The target is the S1 motif domain of transcription elongation factor Spt6 from Emericella nidulans, and the binder is a nanobody.

Target sequence: GMVVPISIKSIRDDHIEGKLDCGVDALVGESEMTDRYDIPVRAIYSLHQTVPAKVMFLNRKTFTCNVSLR

Starting design: QVQLQQSGGGLVQAGGSLRLSCAASGRTSGTFAMGWFRQAPGKEREFVGGINLVFGRTTYADSVRGRFTISRDDAKATVYLQMNSLKPEDTAVYYCATSKDGFFDGTGGNVDIWGQGTQVTVSS

Modelled complex:
């Protein structure tokens, strides 16, 4: 559950891709993008934006994690 | 809903090789990992290996590392498990699995969809 900054690298319909400062790749699943169901995701976030993200799971072997932006 | 079709199991002698396939069809949006678990008679289902479909990274259980390799063919929406240097202890029913989390937690608790299973039997 640690909160860390991530840089948004890609915004897709079903996920967001980001990167932590240490280089770990971050995945935001569709249900973890926002608490705002009334606004399109692309209206909330922009490429290269830095946002706080809660780490849900970190895979140290692959340098990837799942994070939440909610 | 995602549907999974497995193929490629069978009987092989120790030291041999098999390749398992898992083809995904239906609504694949939101599926971020695919992989395999296995269950030998009288044992709990255990993680074998998986691939993060977003970043392309693979993870393997220690017992199969160096012998099993996961690959994919995105055009066919298919993931493969190449099993080399097979041992009798690899005998099990192998289940393809998907996850919405980009990873598997090792227990199968975050599996979204399970495949039907395929028997792999390795004779000594």
């Amino acid at each position: 559950g640690m909160v860390v900054p991530i840089s948004i690298k890609s915004i897709r319909d079903d996920h967001i891709e980001g990167k932590l400062d240490c280089g770990v790749d971050a995945l935001v699943g569709e249900s973890e993008m926002t608490d705002r169901y009334d606004i399109p995701v692309r209206a909330i976030y922009s490429l290269h934006q830095t946002v706080p993200a809660k780490v849900m799971f970190l895979n140290r072997k692959t340098f990837t994690c799942n994070v939440s932006l909610r | 809903q995602v549907q999974l079709q497995q193929s490629g199991g069978g009987l092989v002698q120790a030291g041999g090789s098999l390749r398992l396939s898992c083809a995904a069809s239906g609504r694949t949006s939101g599926t971020f990992a695919m992989g395999w678990f296995r269950q030998a008679p009288g044992k709990e289902r255990e993680f074998v290996g998986g691939i993060n479909l977003v970043f392309g990274r693979t993870t393997y259980a220690d017992s199969v590392r160096g012998r099993f390799t996961i690959s994919r063919d995105d055009a066919k929406a298919t993931v493969y498990l190449q099993m080399n240097s097979l041992k009798p202890e690899d005998t099990a029913v192998y289940y393809c699995a998907t996850s919405k989390d980009g990873f598997f937690d090792g227990t199968g608790g975050n599996v979204d969809i399970w495949g039907q299973g395929t028997q792999v039997t390795v004779s000594s």

Residues are numbered sequentially along each chain, with no antibody numbering scheme. All structures and binding changes described here are computed, and none has been checked by measurement.

The nanobody sits on a face of the target made of strands and neighboring loops. In CDR1, S29 and the backbone of G30 hydrogen-bond to target D14, while F32 rests on D14, H15 and L27. In CDR2, V54 and F55 also cover target L27 and its surroundings, R57 forms a salt bridge with target D25, and T59 hydrogen-bonds to target N59. In CDR3, F103 lies against target F57 and N66. Framework R65 is near a like charge, target K61.

Each trial makes one or more swaps in the baseline, the best design so far, and is compared with it.

The first trial is F55H, and its predicted affinity falls far below the baseline. Binder F55 spreads across target E17, D25, A26, L27 and T64, whereas the histidine variant finds no reliable pose. A smaller, more polar ring probably covers this broad patch less well.

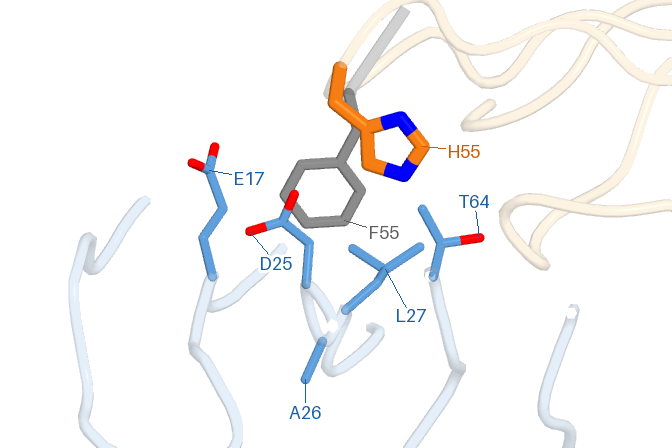
F55H laid onto the earlier pose by target E17, D25, A26, L27 and T64, with the old side chain gray, the new one orange and target residues blue. Here and below, any dashes link polar atoms that lie close in one sampled model; the description keeps to bonds found in a majority of the models.

The expected effect of R57E/D101N is much weaker binding. Binder R57 pairs with target D25, hydrogen-bonds to the T62 backbone and leans on T62 and T64, while D101 only grazes target L27 and N66. The variant cannot be placed with confidence. Putting an acid opposite D25 is a plausible cause, though the two swaps are not separated.

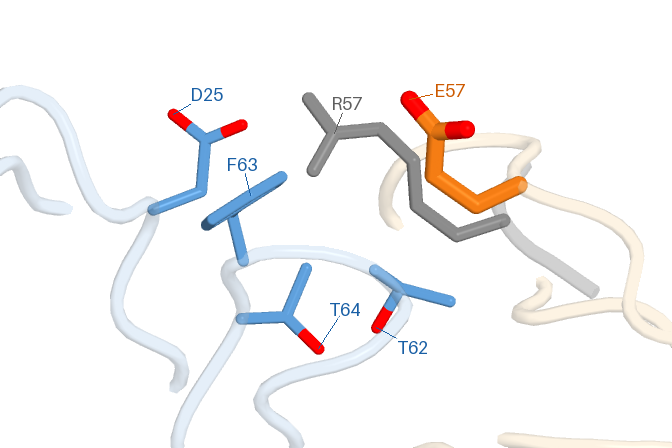
R57E beside target D25, T62, F63 and T64.

Variant V54I/F103L shows a large loss in computed affinity. Binder V54 fits against target H15, E17 and L27, and F103 against target F57 and N66. Both replacements stay hydrophobic, yet no dependable pose emerges, so shape may matter at one or both sites.

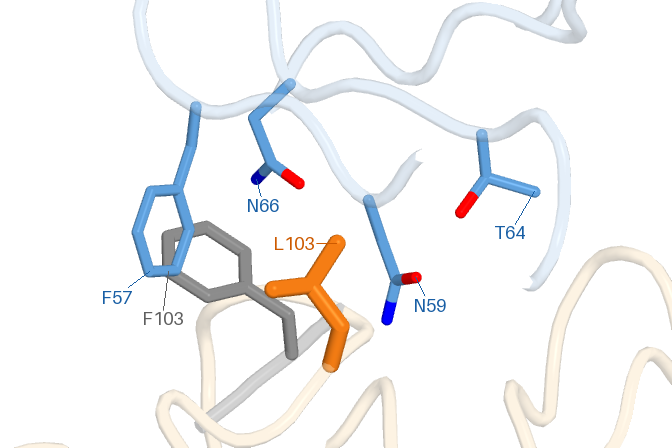
F103L near target F57, N59, T64 and N66.

With F32S, predicted affinity is sharply diminished. The variant's position on the target is uncertain, and serine is presumably too small to replace the ring's cover over target D14, H15 and L27.

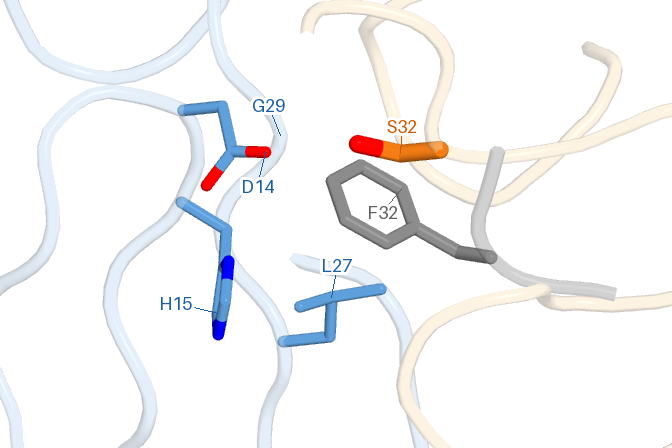
F32S by target D14, H15, L27 and G29.

F32D/T59I is expected to make binding much weaker, again without a trustworthy pose. Aspartate would trade the ring for a negative charge near target D14, and isoleucine cannot make threonine's side-chain hydrogen bond to target N59. Either could contribute.

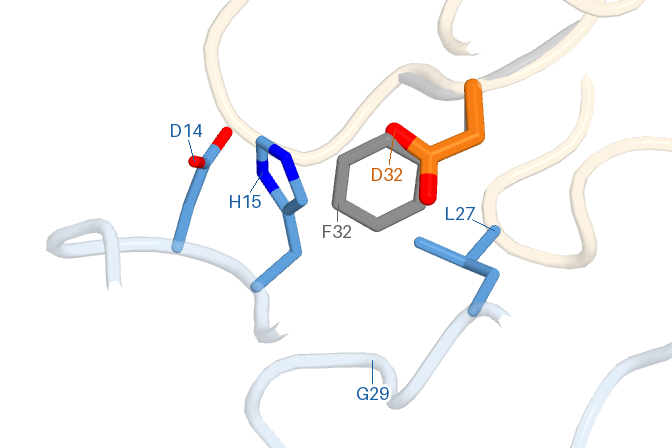
F32D laid onto the earlier pose by target D14, H15, L27 and G29.

Variant D101L, modelled against the target, gains affinity. Where the aspartate merely brushed target L27 and N66, leucine settles against target F57. A nonpolar side chain likely suits this aromatic surface better than a charge that has no partner. D101L is carried into the baseline.

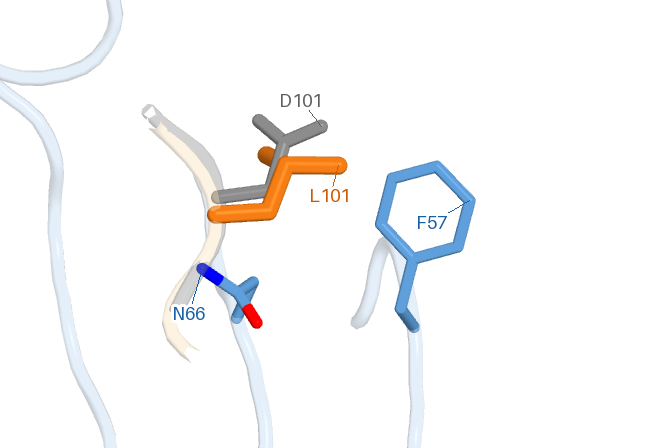
D101L near target F57 and N66.

For G30W, computed affinity drops far below the new baseline. Binder G30 hydrogen-bonds to target D14 through its backbone, and with tryptophan there is no convincing pose. The loop may need glycine's small size or flexibility to make that approach.

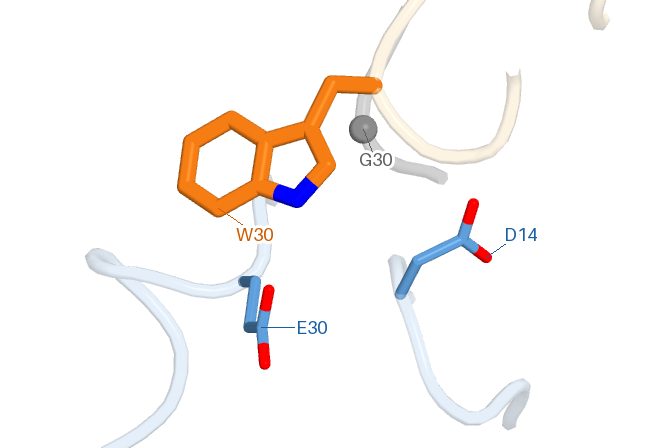
G30W near target D14 and E30.

The predicted effect of R57K/L101S is much weaker binding. Lysine keeps the positive charge but only rests on target T62, giving up the D25 salt bridge, the backbone hydrogen bond and the T64 contact. Serine exchanges leucine's packing on target F57 for a backbone hydrogen bond to target N66. Both sites lose packing, so neither can take the blame alone.

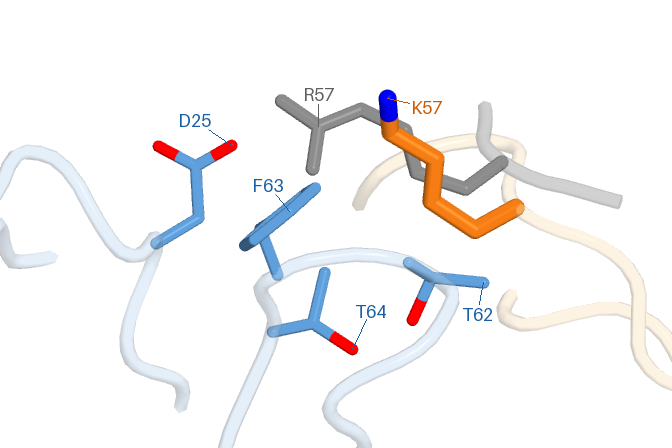
R57K beside target D25, T62, F63 and T64.

Variant G30Y/N52D suffers a large predicted loss in affinity, and its pose is unresolved. Tyrosine again puts a ring where glycine approached target D14, while aspartate adds a charge where binder N52 skimmed target T64. The result echoes G30W, but N52D may share responsibility.

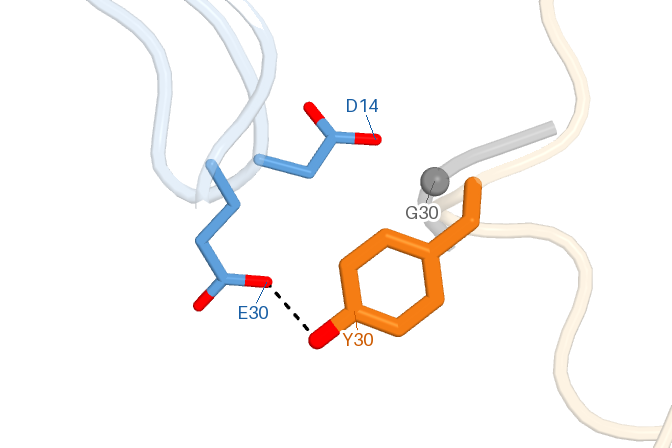
G30Y near target D14 and E30.

With R57K/L101G, modelled affinity is greatly reduced. This time lysine keeps the salt bridge to target D25 and both interactions with T62, missing only T64. Glycine makes a backbone hydrogen bond to target N66 but leaves the leucine's contact with target F57 unreplaced. Keeping the salt bridge is not enough here, which suggests that the lost packing matters.

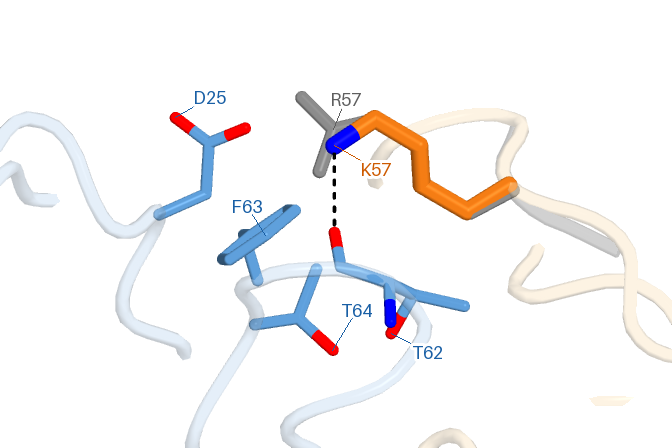
R57K by target D25, T62, F63 and T64.

R57N is expected to weaken binding greatly. Short, neutral asparagine touches only target T62, losing the D25 salt bridge, the backbone hydrogen bond and the T64 packing. This trial isolates the position and suggests that arginine's combination of reach, charge and hydrogen bonding is important.

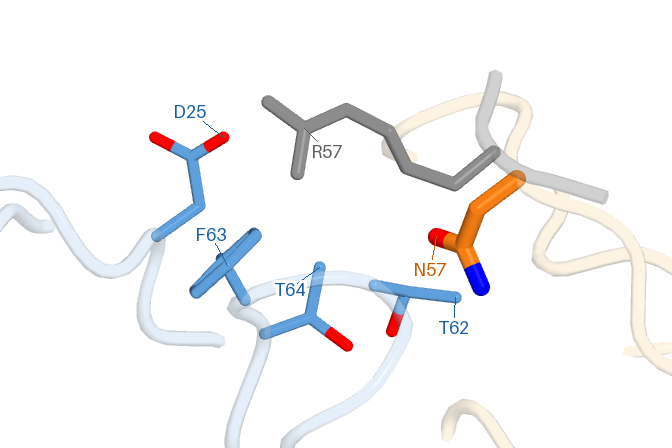
R57N beside target D25, T62, F63 and T64.

Variant F32K shows a loss in computed affinity. Lysine gains a salt bridge to target D14 and a hydrogen bond to H15, and still lies on H15 and L27. These polar bonds apparently do not make up for the flat ring, perhaps because the charged groups must shed water to form them.

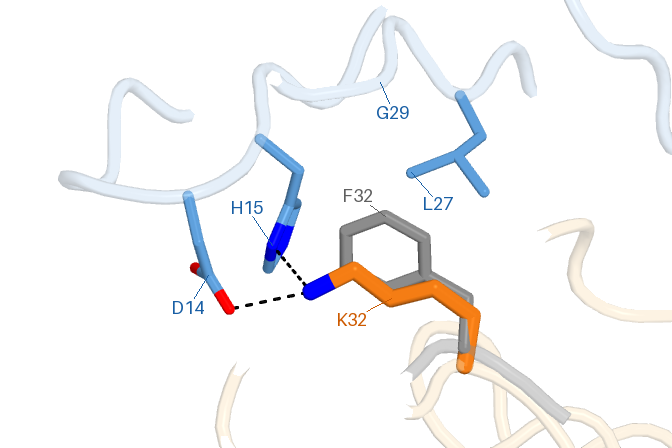
F32K by target D14, H15, L27 and G29.

For V54G, predicted affinity ends up far under the baseline, with no settled pose. Removing the side chain probably leaves a gap over target H15, E17 and L27, and may also loosen CDR2.

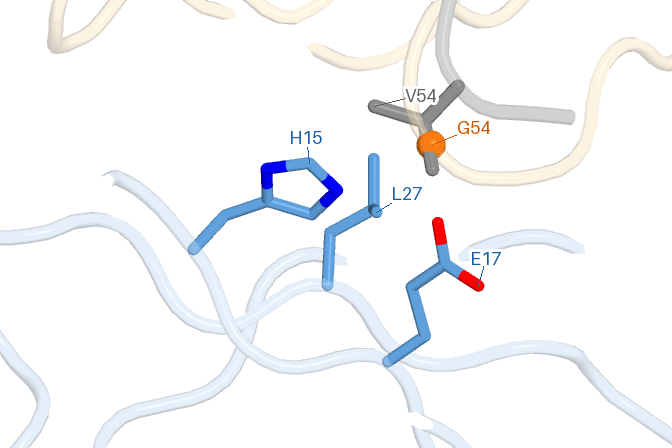
V54G near target H15, E17 and L27.

The expected effect of V54N is much weaker binding, and this variant cannot be placed reliably either. Asparagine is close to valine in size but polar and differently shaped, so filling the space beside target L27 seems insufficient without a nonpolar fit.

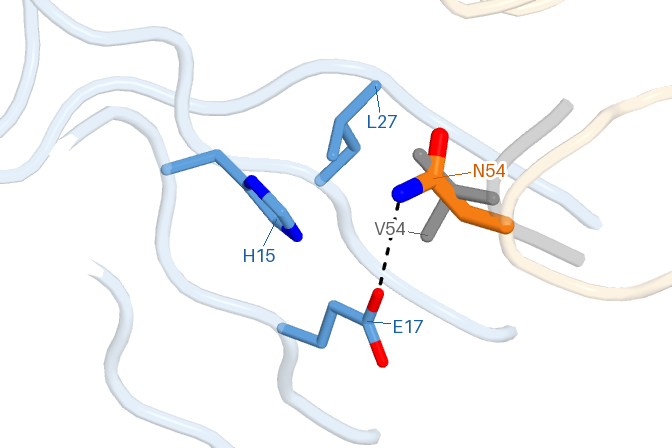
V54N near target H15, E17 and L27.

Variant F32Y/N52L is computed to lose a great deal of affinity. Tyrosine stays on target H15 and L27, reaches G29, and hydrogen-bonds to the backbone at target D14 and E30. Leucine rests on target T62 and T64, where asparagine hardly made contact. These added contacts do not explain the loss, and neither swap is tested alone.

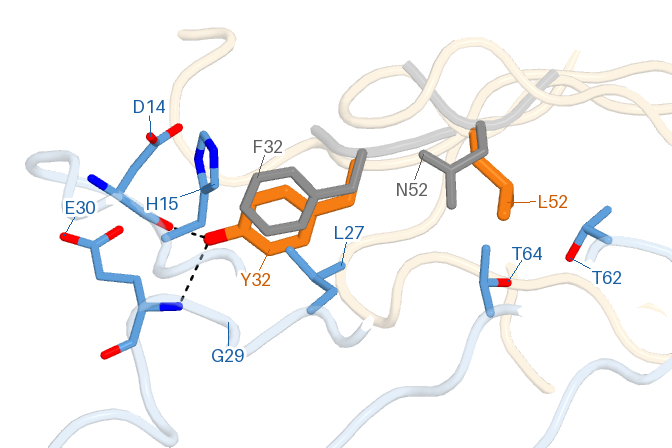
F32Y/N52L among target D14, H15, L27, G29, E30, T62 and T64.

With N52H/G56N, predicted affinity improves over the baseline. Histidine turns a glancing touch on target T64 into packing, while binder position 56 has no lasting target contact before or after. The ring may fill space usefully and the asparagine may influence the loop's shape, but the credit cannot be divided. Both swaps join D101L in the baseline.

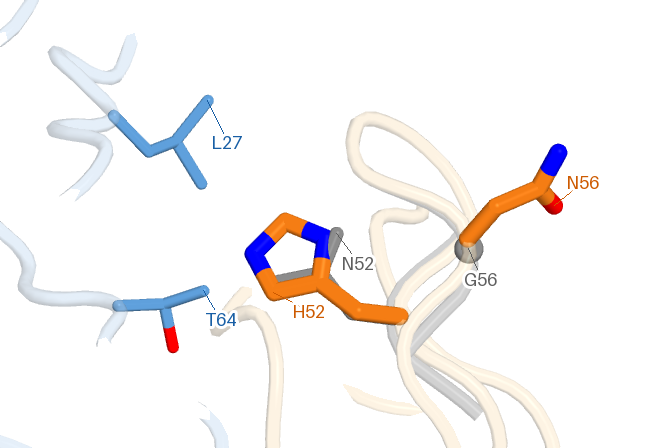
N52H/G56N near target L27 and T64.

F32R is predicted to make binding much weaker. Arginine forms a salt bridge with target D14, hydrogen-bonds to its backbone and stays on H15 and L27. Elsewhere, however, binder G30 loses its hydrogen bond to D14 and binder R57 comes off target T64. The long side chain seems to win its bonds by disturbing the wider fit.

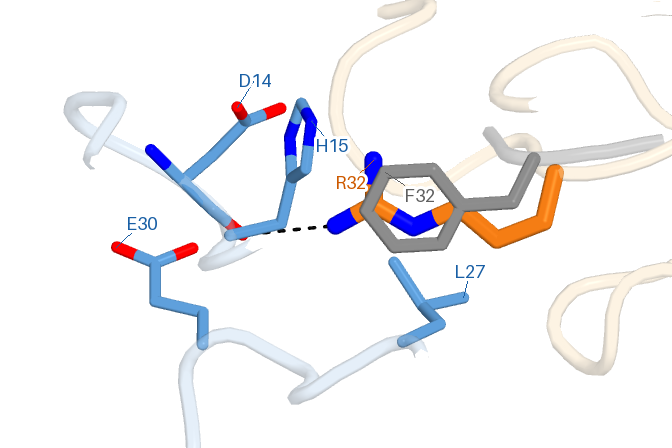
F32R by target D14, H15, L27 and E30.

Variant F55W loses affinity in the model. Tryptophan covers the same target residues as phenylalanine, and binder R57 gains a hydrogen bond to the backbone of target F63, but binder V54 loses its hold on target L27. The larger ring may nudge its neighbor out of place.

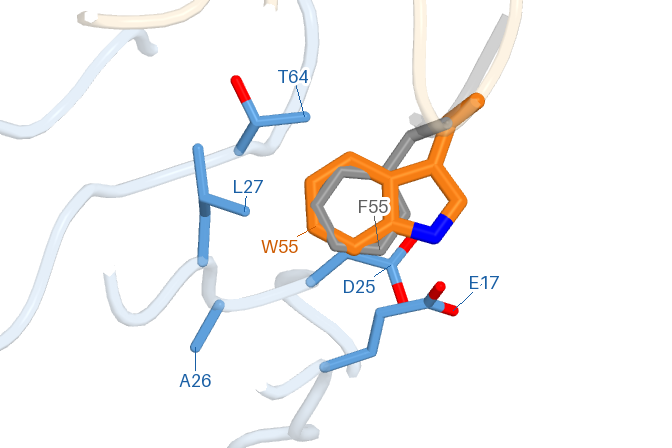
F55W against target E17, D25, A26, L27 and T64.

The best design overall is N52H/G56N/D101L. It is predicted to bind far better than the start, and its modelled interface is moderately confident.

Final design: QVQLQQSGGGLVQAGGSLRLSCAASGRTSGTFAMGWFRQAPGKEREFVGGIHLVFNRTTYADSVRGRFTISRDDAKATVYLQMNSLKPEDTAVYYCATSKLGFFDGTGGNVDIWGQGTQVTVSS

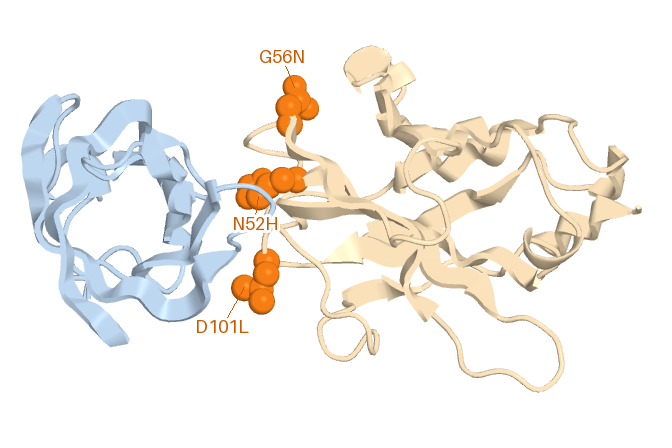
The final complex, with the target pale blue, the binder pale orange and side chains that differ from the start shown as orange spheres.

The predictions favor a binder that surrounds target L27 with closely fitted nonpolar side chains: phenylalanine at 32, valine at 54 and phenylalanine at 55. They favor arginine at binder 57, spanning target D25, T62 and T64, and glycine at 30, whose backbone meets target D14. Target F57 is best served by leucine at binder 101 alongside F103, although F103 is changed only together with another swap. Histidine at 52, against target T64, is favored as a pair with asparagine at 56.

They disfavor small, polar or charged replacements around target L27, a bulkier ring at binder 55, large side chains at 30 and a short, neutral one at 57. On this surface, a new salt bridge or hydrogen bond is not expected to pay off when it costs existing packing.